# Fitting a minibinder to the loops of a Serratia DUF6979 protein

A surface made largely of polar loops is a difficult place to bind. Its charged side chains and exposed backbone already interact well with water, so a binder must replace the hydrogen bonds it displaces while finding what little nonpolar surface there is to cover. This is the problem that a DUF6979 family protein from Serratia poses for an 81-residue minibinder.

Target sequence: MMKNAENTVYGSIALVAVRAIIDSGVSPDTAWDTAVQGKEKSCPRGAFLGLCQNGWINGVPRGDYLRKGYLNQQYAINAAQYLLSNSDVKIGVSKLWQEAIKTAQDREKVHNQQMNVVLALNDAGLLQQGVDLT

Starting binder: QNFSPEEKLRIIIKGLAKNFQDGPTPEEQIYYDQMLALYQEYLATGDETILDEGLNIALDYFFDDDDEQEDFVAQAAELEQ

Folding the sequences together gives this model.
Amino acid sequence: MMKNAENTVYGSIALVAVRAIIDSGVSPDTAWDTAVQGKEKSCPRGAFLGLCQNGWINGVPRGDYLRKGYLNQQYAINAAQYLLSNSDVKIGVSKLWQEAIKTAQDREKVHNQQMNVVLALNDAGLLQQGVDLT
Amino acid sequence: QNFSPEEKLRIIIKGLAKNFQDGPTPEEQIYYDQMLALYQEYLATGDETILDEGLNIALDYFFDDDDEQEDFVAQAAELEQ
Repeated sequence: MMKNAENTVYGSIALVAVRAIIDSGVSPDTAWDTAVQGKEKSCPRGAFLGLCQNGWINGVPRGDYLRKGYLNQQYAINAAQYLLSNSDVKIGVSKLWQEAIKTAQDREKVHNQQMNVVLALNDAGLLQQGVDLT
Repeated sequence: QNFSPEEKLRIIIKGLAKNFQDGPTPEEQIYYDQMLALYQEYLATGDETILDEGLNIALDYFFDDDDEQEDFVAQAAELEQ
């Protein structure tokens, strides 16, 4: 039985973090740190804060939220761009991950919840066109 | 493919090292170092309880459930090829 992205651990964390940003004005990194409740992972963190910092989440201002994690940021933005360009297609984590890494010469990371974050935001209607790093 | 517990832990360690090339969080670094130390101790002693402890760290701190762990192992094993 497939889980909806909003019901995955890091998908749900991302949604909670966005609500905190919008409702309370906390910074994205503080919102993420609170929402993660000690289950911190660098891969989904990089995906989430990368989207925030480059303007890909409706209601979240651009900023300097992520010092490192540029690969996860790049993958998250690639995935968000794909989803916005293909809004009529239902896509799963595995296929989205393949699209996100498509422009890399070699895959450098193992998927570890990055796409669950992006899919949850997409399914909630929260993605918007931000800064394209490609 | 079915991996033995030793193979599984080794594959997890190598896959996480690749994911951590951007820099792990402080918590990831602590748990990764503990897991690696347990794996090295297993190699030195053959004590399967130490190997099991390392796998418990992996499941408790890096994965949400067994399905996520198995998916990670399968992906990381492919990268070794």

Structures and outcomes here are computed rather than measured, with each effect coming from a comparison of predicted interfaces.

In the starting model, binder residues E28, F62 and E68 meet the target's K41 and S42, while N19, F72 and Q75 gather around the target loop from K109 to N112. Binder D22 forms a salt bridge with target K109. Each mutant is made from the current lead and compared with it, and its substitutions carry forward only if it ranks better. Substituted residues always belong to the binder.

## N19→I/E28→Y/F62→S

N19, in helix 1, rests against target C43 and hydrogen-bonds to K109 and the V110 backbone. E28, in helix 2, bonds to both the side chain and backbone of target S42. The backbone of F62, in helix 3, bonds to target K41.

The mutant ranks worse and has no reliable placement. Isoleucine cannot make side-chain hydrogen bonds and tyrosine is a poor mimic of a carboxylate, so lost polar contacts are a plausible cause.

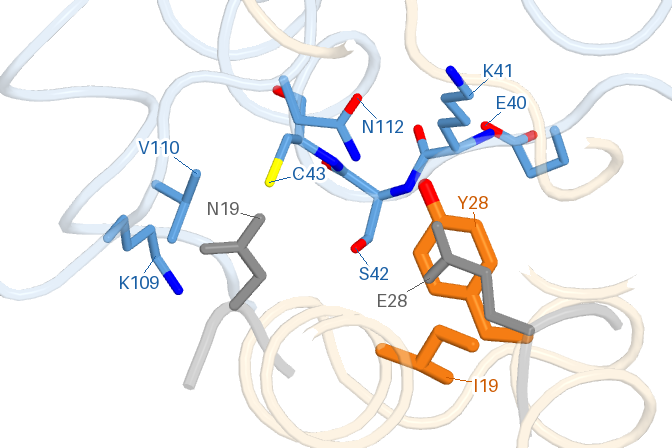
E28→Y and N19→I are laid onto the earlier pose near target S42, C43 and V110, with old side chains gray, new ones orange and target residues blue. Each close-up shows one of several predicted models, with close polar atoms joined by dashes; only those that persist from model to model count as bonds in the text.

## T49→S/D64→E/E68→D

T49 makes no steady contact, loop residue D64 lies against target V9, and E68, in helix 4, forms a salt bridge with target K41.

Although every charge is preserved, this ranks worse, and its pose is uncertain. Reach may matter: aspartate is one methylene shorter than glutamate and could fall short of K41.

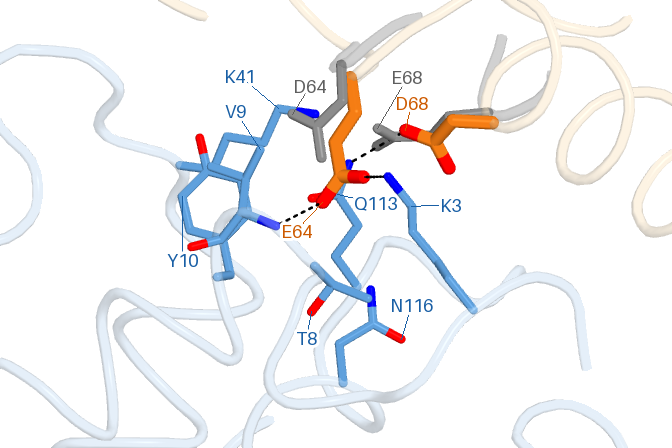
D64→E and E68→D appear with target V9, K41 and Q113.

## E28→G/D64→I/Q75→R

E28 bonds to target S42, and D64 touches target V9. Q75, in helix 4, lies against target V110 and bonds to the H111 backbone.

The result ranks worse, with no dependable pose. Glycine removes the side chain that engages S42 and can loosen a helix, though either other substitution may contribute.

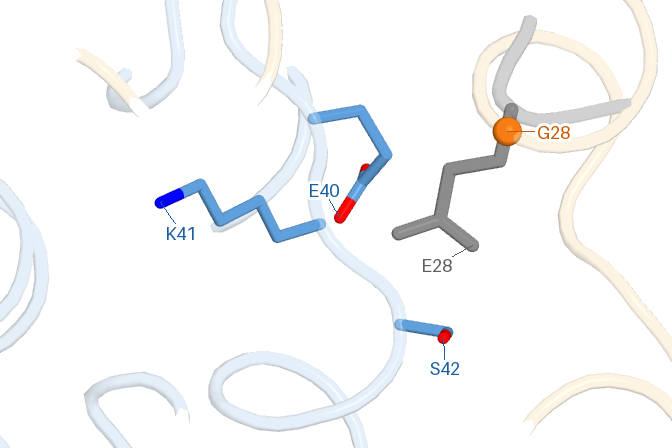
E28→G is laid onto the earlier pose beside target E40, K41 and S42.

## N19→Q/E28→L/Q75→E

The old residues all hydrogen-bond to target backbone, at V110, S42 and H111 respectively.

This mutant ranks worse and cannot be placed with confidence. Backbone partners demand precise geometry, which a longer amide, a nonpolar leucine or a carboxylate unable to donate a hydrogen bond could each upset.

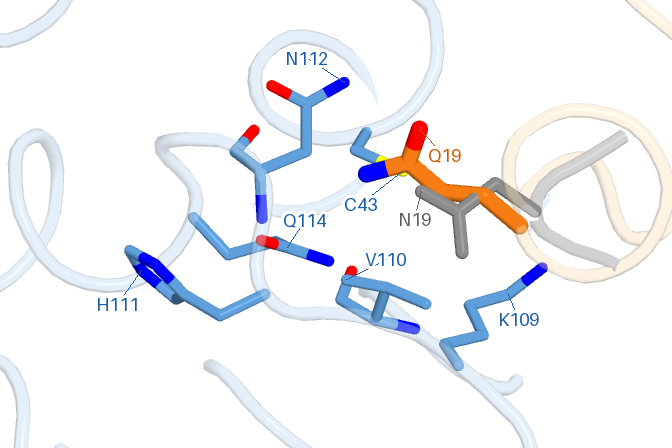
N19→Q is laid onto the earlier pose near target C43, K109 and V110.

## K18→H/P24→N/E27→R

These positions lie at the rim. K18 grazes target E108 and K109, P24 grazes target S42, and E27 just reaches target E40.

The mutant ranks far better and becomes the current lead. The new side chains still touch lightly, with R27 near target G38 and E40. Binder Q21 gains a hydrogen bond to target E108, while binder D22 loses its packing against target L71. Replacing an acid near E40 and a lysine near K109 may relieve like-charge repulsion, but no substitution can be credited alone.

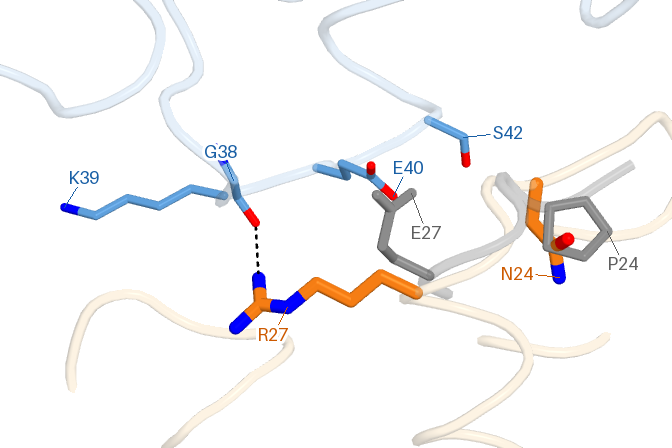
E27→R and P24→N appear with target G38, E40 and S42.

## D64→T/Q75→D/L79→R

D64 touches target V9, Q75 sits against target V110 and H111, and L79, in helix 4, contacts target R107.

This combination ranks far worse. T64 keeps the V9 contact, and D75 keeps the bond to H111's backbone but loses the packing there. R79 meets V110 instead of R107, and binder Q21 loses its bonding to target E108. Repulsion between the arginines and a shorter reach at 75 might both contribute.

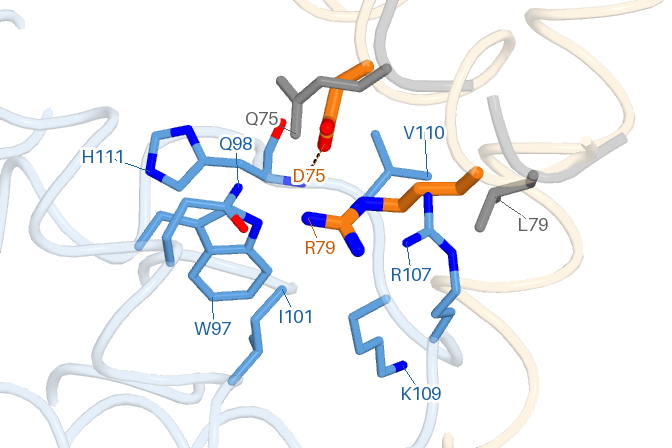
L79→R and Q75→D are shown with target R107, V110 and H111.

## D60→N/F62→Y/A76→G

D60, in helix 3, has no steady partner. F62 bonds to target K41 through its own backbone, and A76, in helix 4, brushes target V110.

The mutant ranks far worse, and its placement is unresolved. Glycine may destabilize the helix that presents F72 and Q75, although this comparison cannot separate the substitutions.

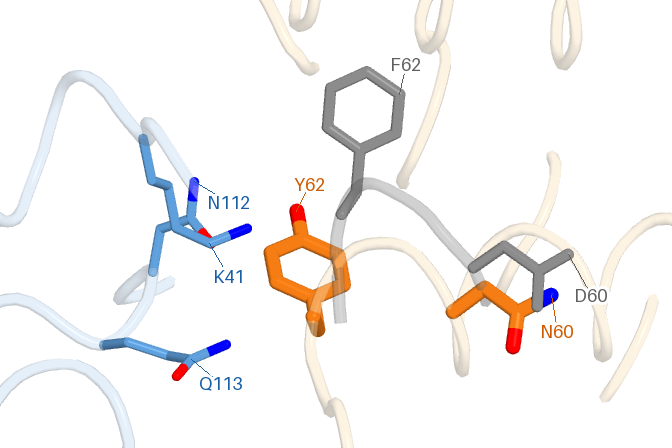
F62→Y and D60→N appear with target K41, N112 and Q113.

## G15→N/N19→Q/F62→Y

G15, in helix 1, skims target V110. A turn away, N19 nestles among target C43, K109 and V110, while F62 bonds to target K41.

Together the substitutions rank far worse, leaving no trustworthy pose. Enlarging both 15 and 19 could crowd the close approach of helix 1 to the target loop.

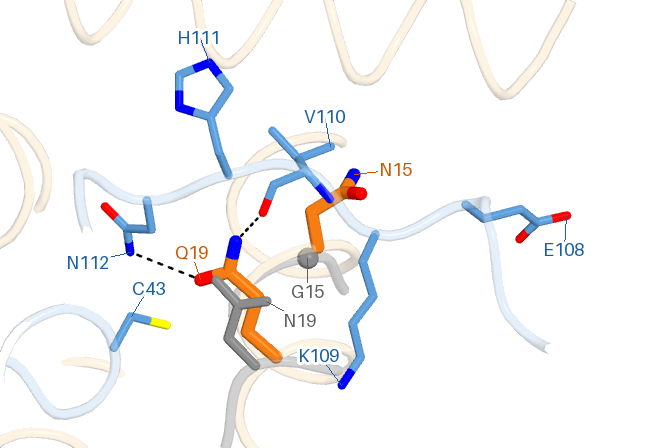
N19→Q and G15→N are shown near target C43, K109 and V110.

## N19→Q/Q40→K/F62→Y

N19 bonds to the target's V110 backbone and F62 to its K41. Q40, in helix 2, has no lasting contact.

Again the mutant ranks far worse without a settled pose. G15 is intact this time, so suspicion moves to the shared N19→Q and F62→Y, without distinguishing them or clearing Q40→K.

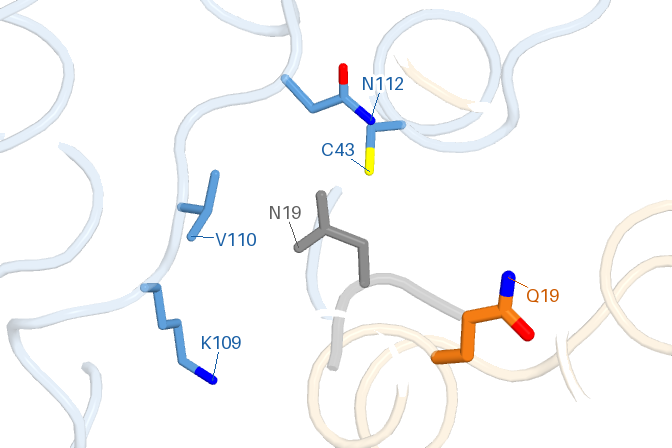
N19→Q appears among target C43, K109, V110 and N112.

## I12→V/D60→N/F62→Y

Neither I12, in helix 1, nor D60 steadily touches the target. F62 supplies its backbone bond to target K41.

This mutant ranks far better and becomes the current lead. Y62 keeps the backbone bond, lies against K41 and adds a hydrogen bond to target N112, linking the two target loops. V12 and N60 make no steady contact, and packing is lost between binder T25 and target E40 and between binder E68 and target Q113.

Tyrosine's hydroxyl is an attractive explanation, yet the same D60→N/F62→Y pair ranks far worse alongside A76→G. Any benefit therefore depends on context: glycine at 76 may cancel it, or V12 may help through the binder's own fold.

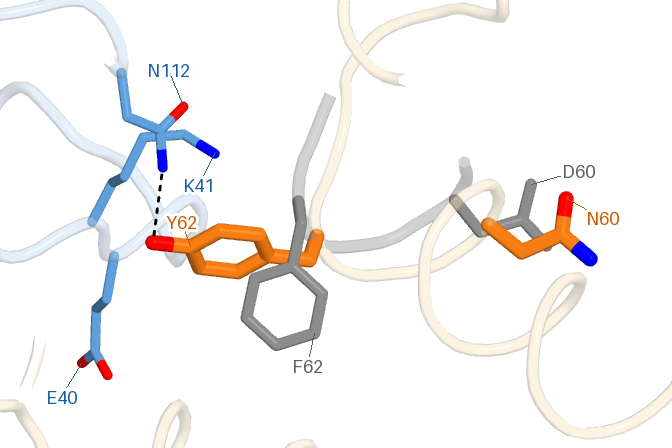
F62→Y and D60→N are shown with target E40, K41 and N112.

## N19→Q/T49→E/D52→N

N19 contacts target C43, K109 and V110, whereas T49 and D52, in helix 3, have no regular target partners.

The mutant ranks far worse and lacks a reliable pose. As the only interface substitution, N19→Q is the likeliest cause, perhaps because its amide overshoots the V110 backbone.

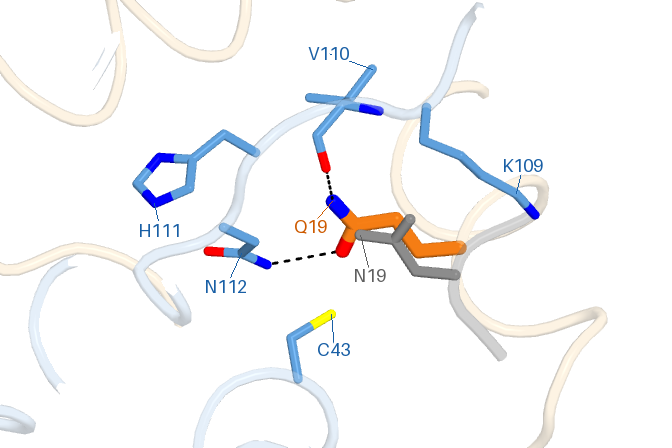
N19→Q is drawn beside target C43, V110 and H111.

## Q40→K/Q69→L/E70→D

Q40, in helix 2, and Q69 and E70, in helix 4, all lack steady target contacts.

The result ranks worse. The replacements also stay clear of the target, while binder E68 gains a hydrogen bond to target Q113 and binder Q75 loses packing against target H111. These small shifts do not clearly explain the outcome.

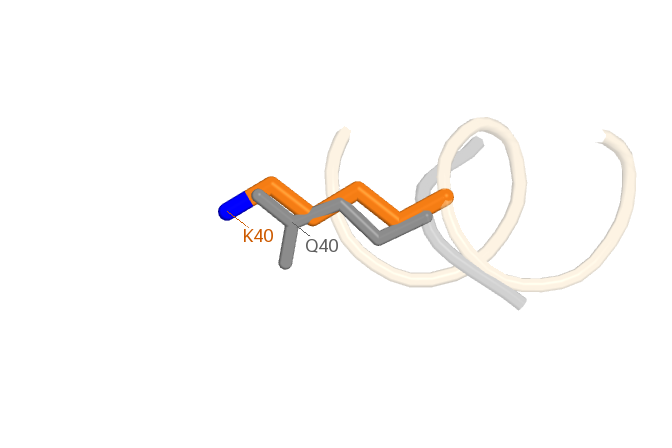
Q40→K is shown with no target residue close enough to draw.

## N24→S/T25→N/D64→F

All three sit in binder loops. N24 and T25 brush target S42, T25 also skims target E40, and D64 rests against target V9.

This ranks far worse. F64 meets target K39 instead, S24 loses contact and N25 only grazes S42. New interactions appear, including a salt bridge from binder D65 to target K3. However, binder N19 loses its K109 bond and V110 packing, and binder D22 its bond to the target's L71 backbone. The binder may have shifted, trading valuable contacts for lesser ones.

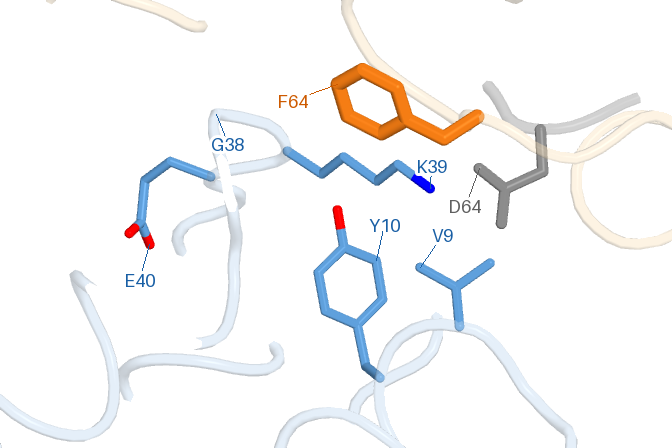
D64→F appears with target V9, Y10 and K39.

## G15→N/N19→Q/D52→N

G15 lightly touches target V110, N19 bonds to that residue's backbone, and D52 has no steady partner.

The mutant ranks far worse, with its position on the target uncertain. Every mutant carrying Q19 ranks below its parent, which suggests a preference for the shorter amide, although the substitution is never made alone.

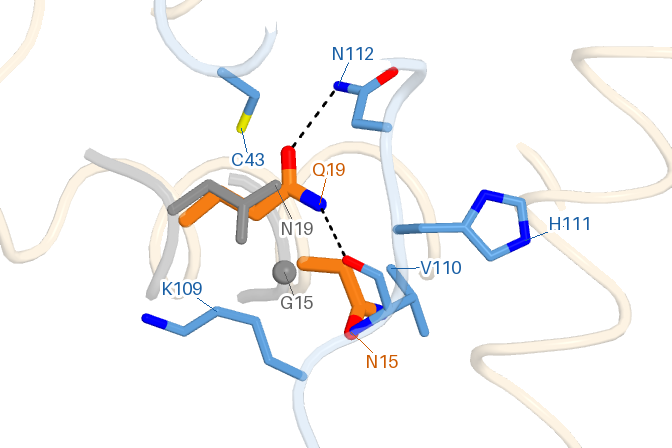
N19→Q and G15→N are drawn with target C43, K109 and V110.

## R27→Q/E68→L/E78→D

In the current lead, R27 lies against target E40, E68 pairs with target K41, and E78 grazes target R107.

The substitutions rank far worse and yield no dependable pose. Neutral residues at 27 and 68 remove charge complementarity with adjacent target residues, a likely cost.

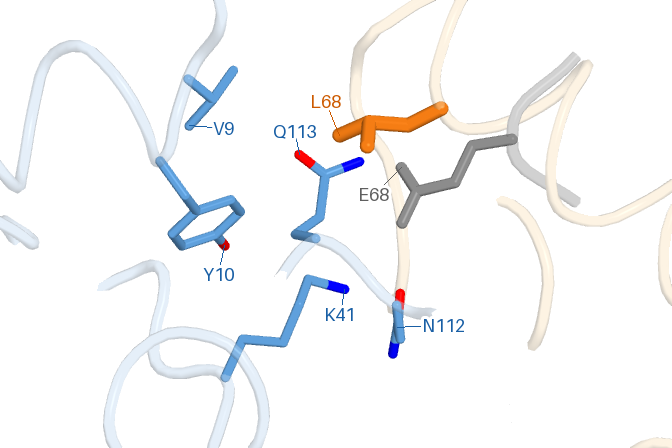
E68→L is laid onto the earlier pose near target K41, N112 and Q113.

## F20→W/D64→N/E68→Q

F20, in helix 1, skims target S42 and K109. D64 touches target V9, and E68 pairs with target K41.

This mutant ranks far worse and cannot be placed reliably. Amides preserve the acids' approximate shapes but cannot form salt bridges, so charge may matter here. Tryptophan's bulk is another possible cause.

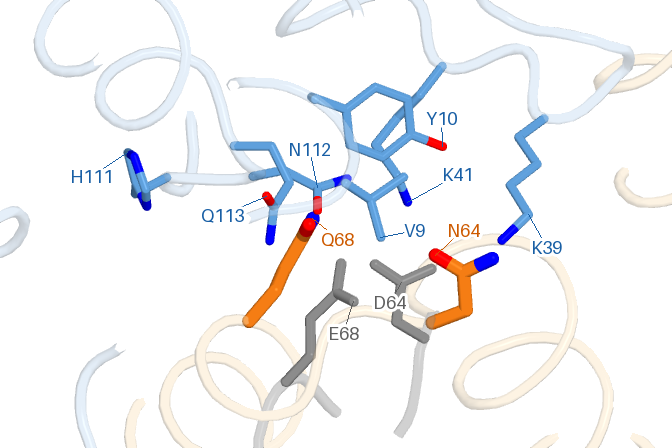
E68→Q and D64→N are laid onto the earlier pose near target V9, K39 and K41.

## R27→A/Y62→F/D64→E

R27 contacts target E40, Y62 links target K41 and N112, and D64 meets target V9.

The mutant ranks far worse, with no clear pose. It lacks both the positive charge near E40 and the hydroxyl that presumably reaches N112. Either loss could matter, as could the longer acid at 64.

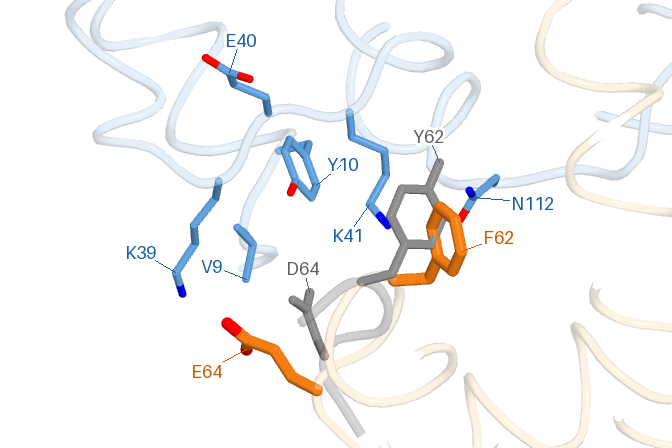
D64→E and Y62→F are laid onto the earlier pose near target V9, K41 and N112.

## R27→A/F72→A/E78→D

R27 touches target E40, F72 covers target V110 and N112 from helix 4, and E78 brushes target R107.

This ranks far worse, and the complex is poorly defined. Alanine cannot cover V110 as an aromatic ring does, so lost nonpolar burial probably matters, though its effect is entangled with the loss of R27.

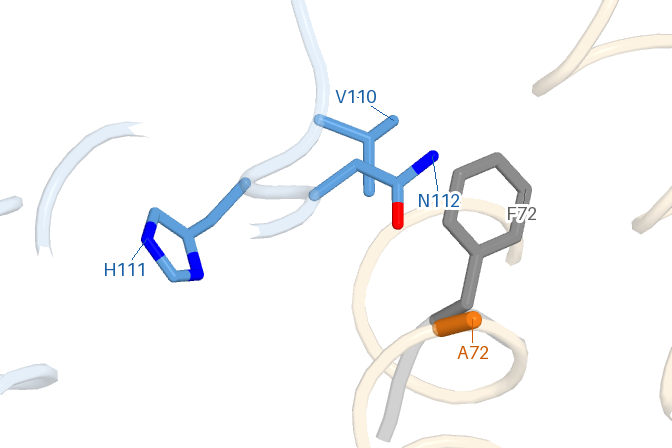
F72→A is laid onto the earlier pose beside target V110, H111 and N112.

## Y62→R/F63→L/E68→A

Y62 and E68 both engage target K41, while loop residue F63 lightly touches target K41 and N112.

The mutant ranks far worse and has no convincing placement. Removing an acid and adding an arginine plausibly makes this patch of the binder repel the lysine.

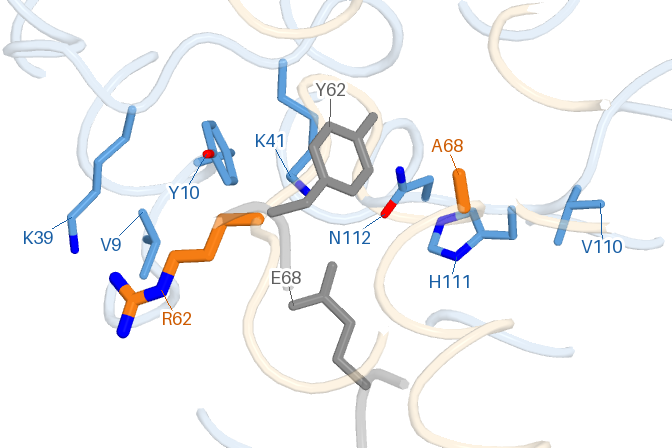
Y62→R and E68→A are laid onto the earlier pose near target K41 and N112.

## The best design and what the target wants

The best design carries K18→H/P24→N/E27→R together with I12→V/D60→N/F62→Y. It ranks far better than the start, and its interface is confidently predicted.

Final binder: QNFSPEEKLRIVIKGLAHNFQDGNTPREQIYYDQMLALYQEYLATGDETILDEGLNIALNYYFDDDDEQEDFVAQAAELEQ

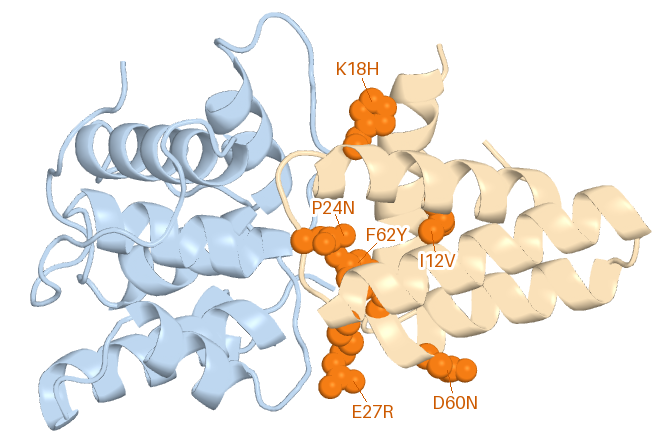
The whole final complex shows the target in pale blue and the binder in pale orange, with side chains that differ from the start as orange spheres.

The predictions favor a binder that holds two target loops at once. Along the target's E40 to S42, they favor arginine at binder position 27 beside E40, glutamate at 68 to pair with K41, and glutamate at 28 to hydrogen-bond with S42. Tyrosine at 62, in a suitable background, spans from K41 to N112.

Along the target's E108 to N112, they favor amides that bond to exposed backbone: asparagine at binder position 19 and glutamine at 21 and 75. An aromatic ring at 72 covers target V110, an acid at 22 pairs with target K109, and aspartate at 64 sits by target V9.

Because substitutions come in groups, each preference remains an inference. The predictions disfavor lengthening N19, shortening or neutralizing E68, stripping the side chains of R27, E28 or F72, adding bulk at 64, and putting glycine into helix 4. On this polar surface, even a conservative substitution deserves caution, since a side chain's reach appears to matter along with its chemistry.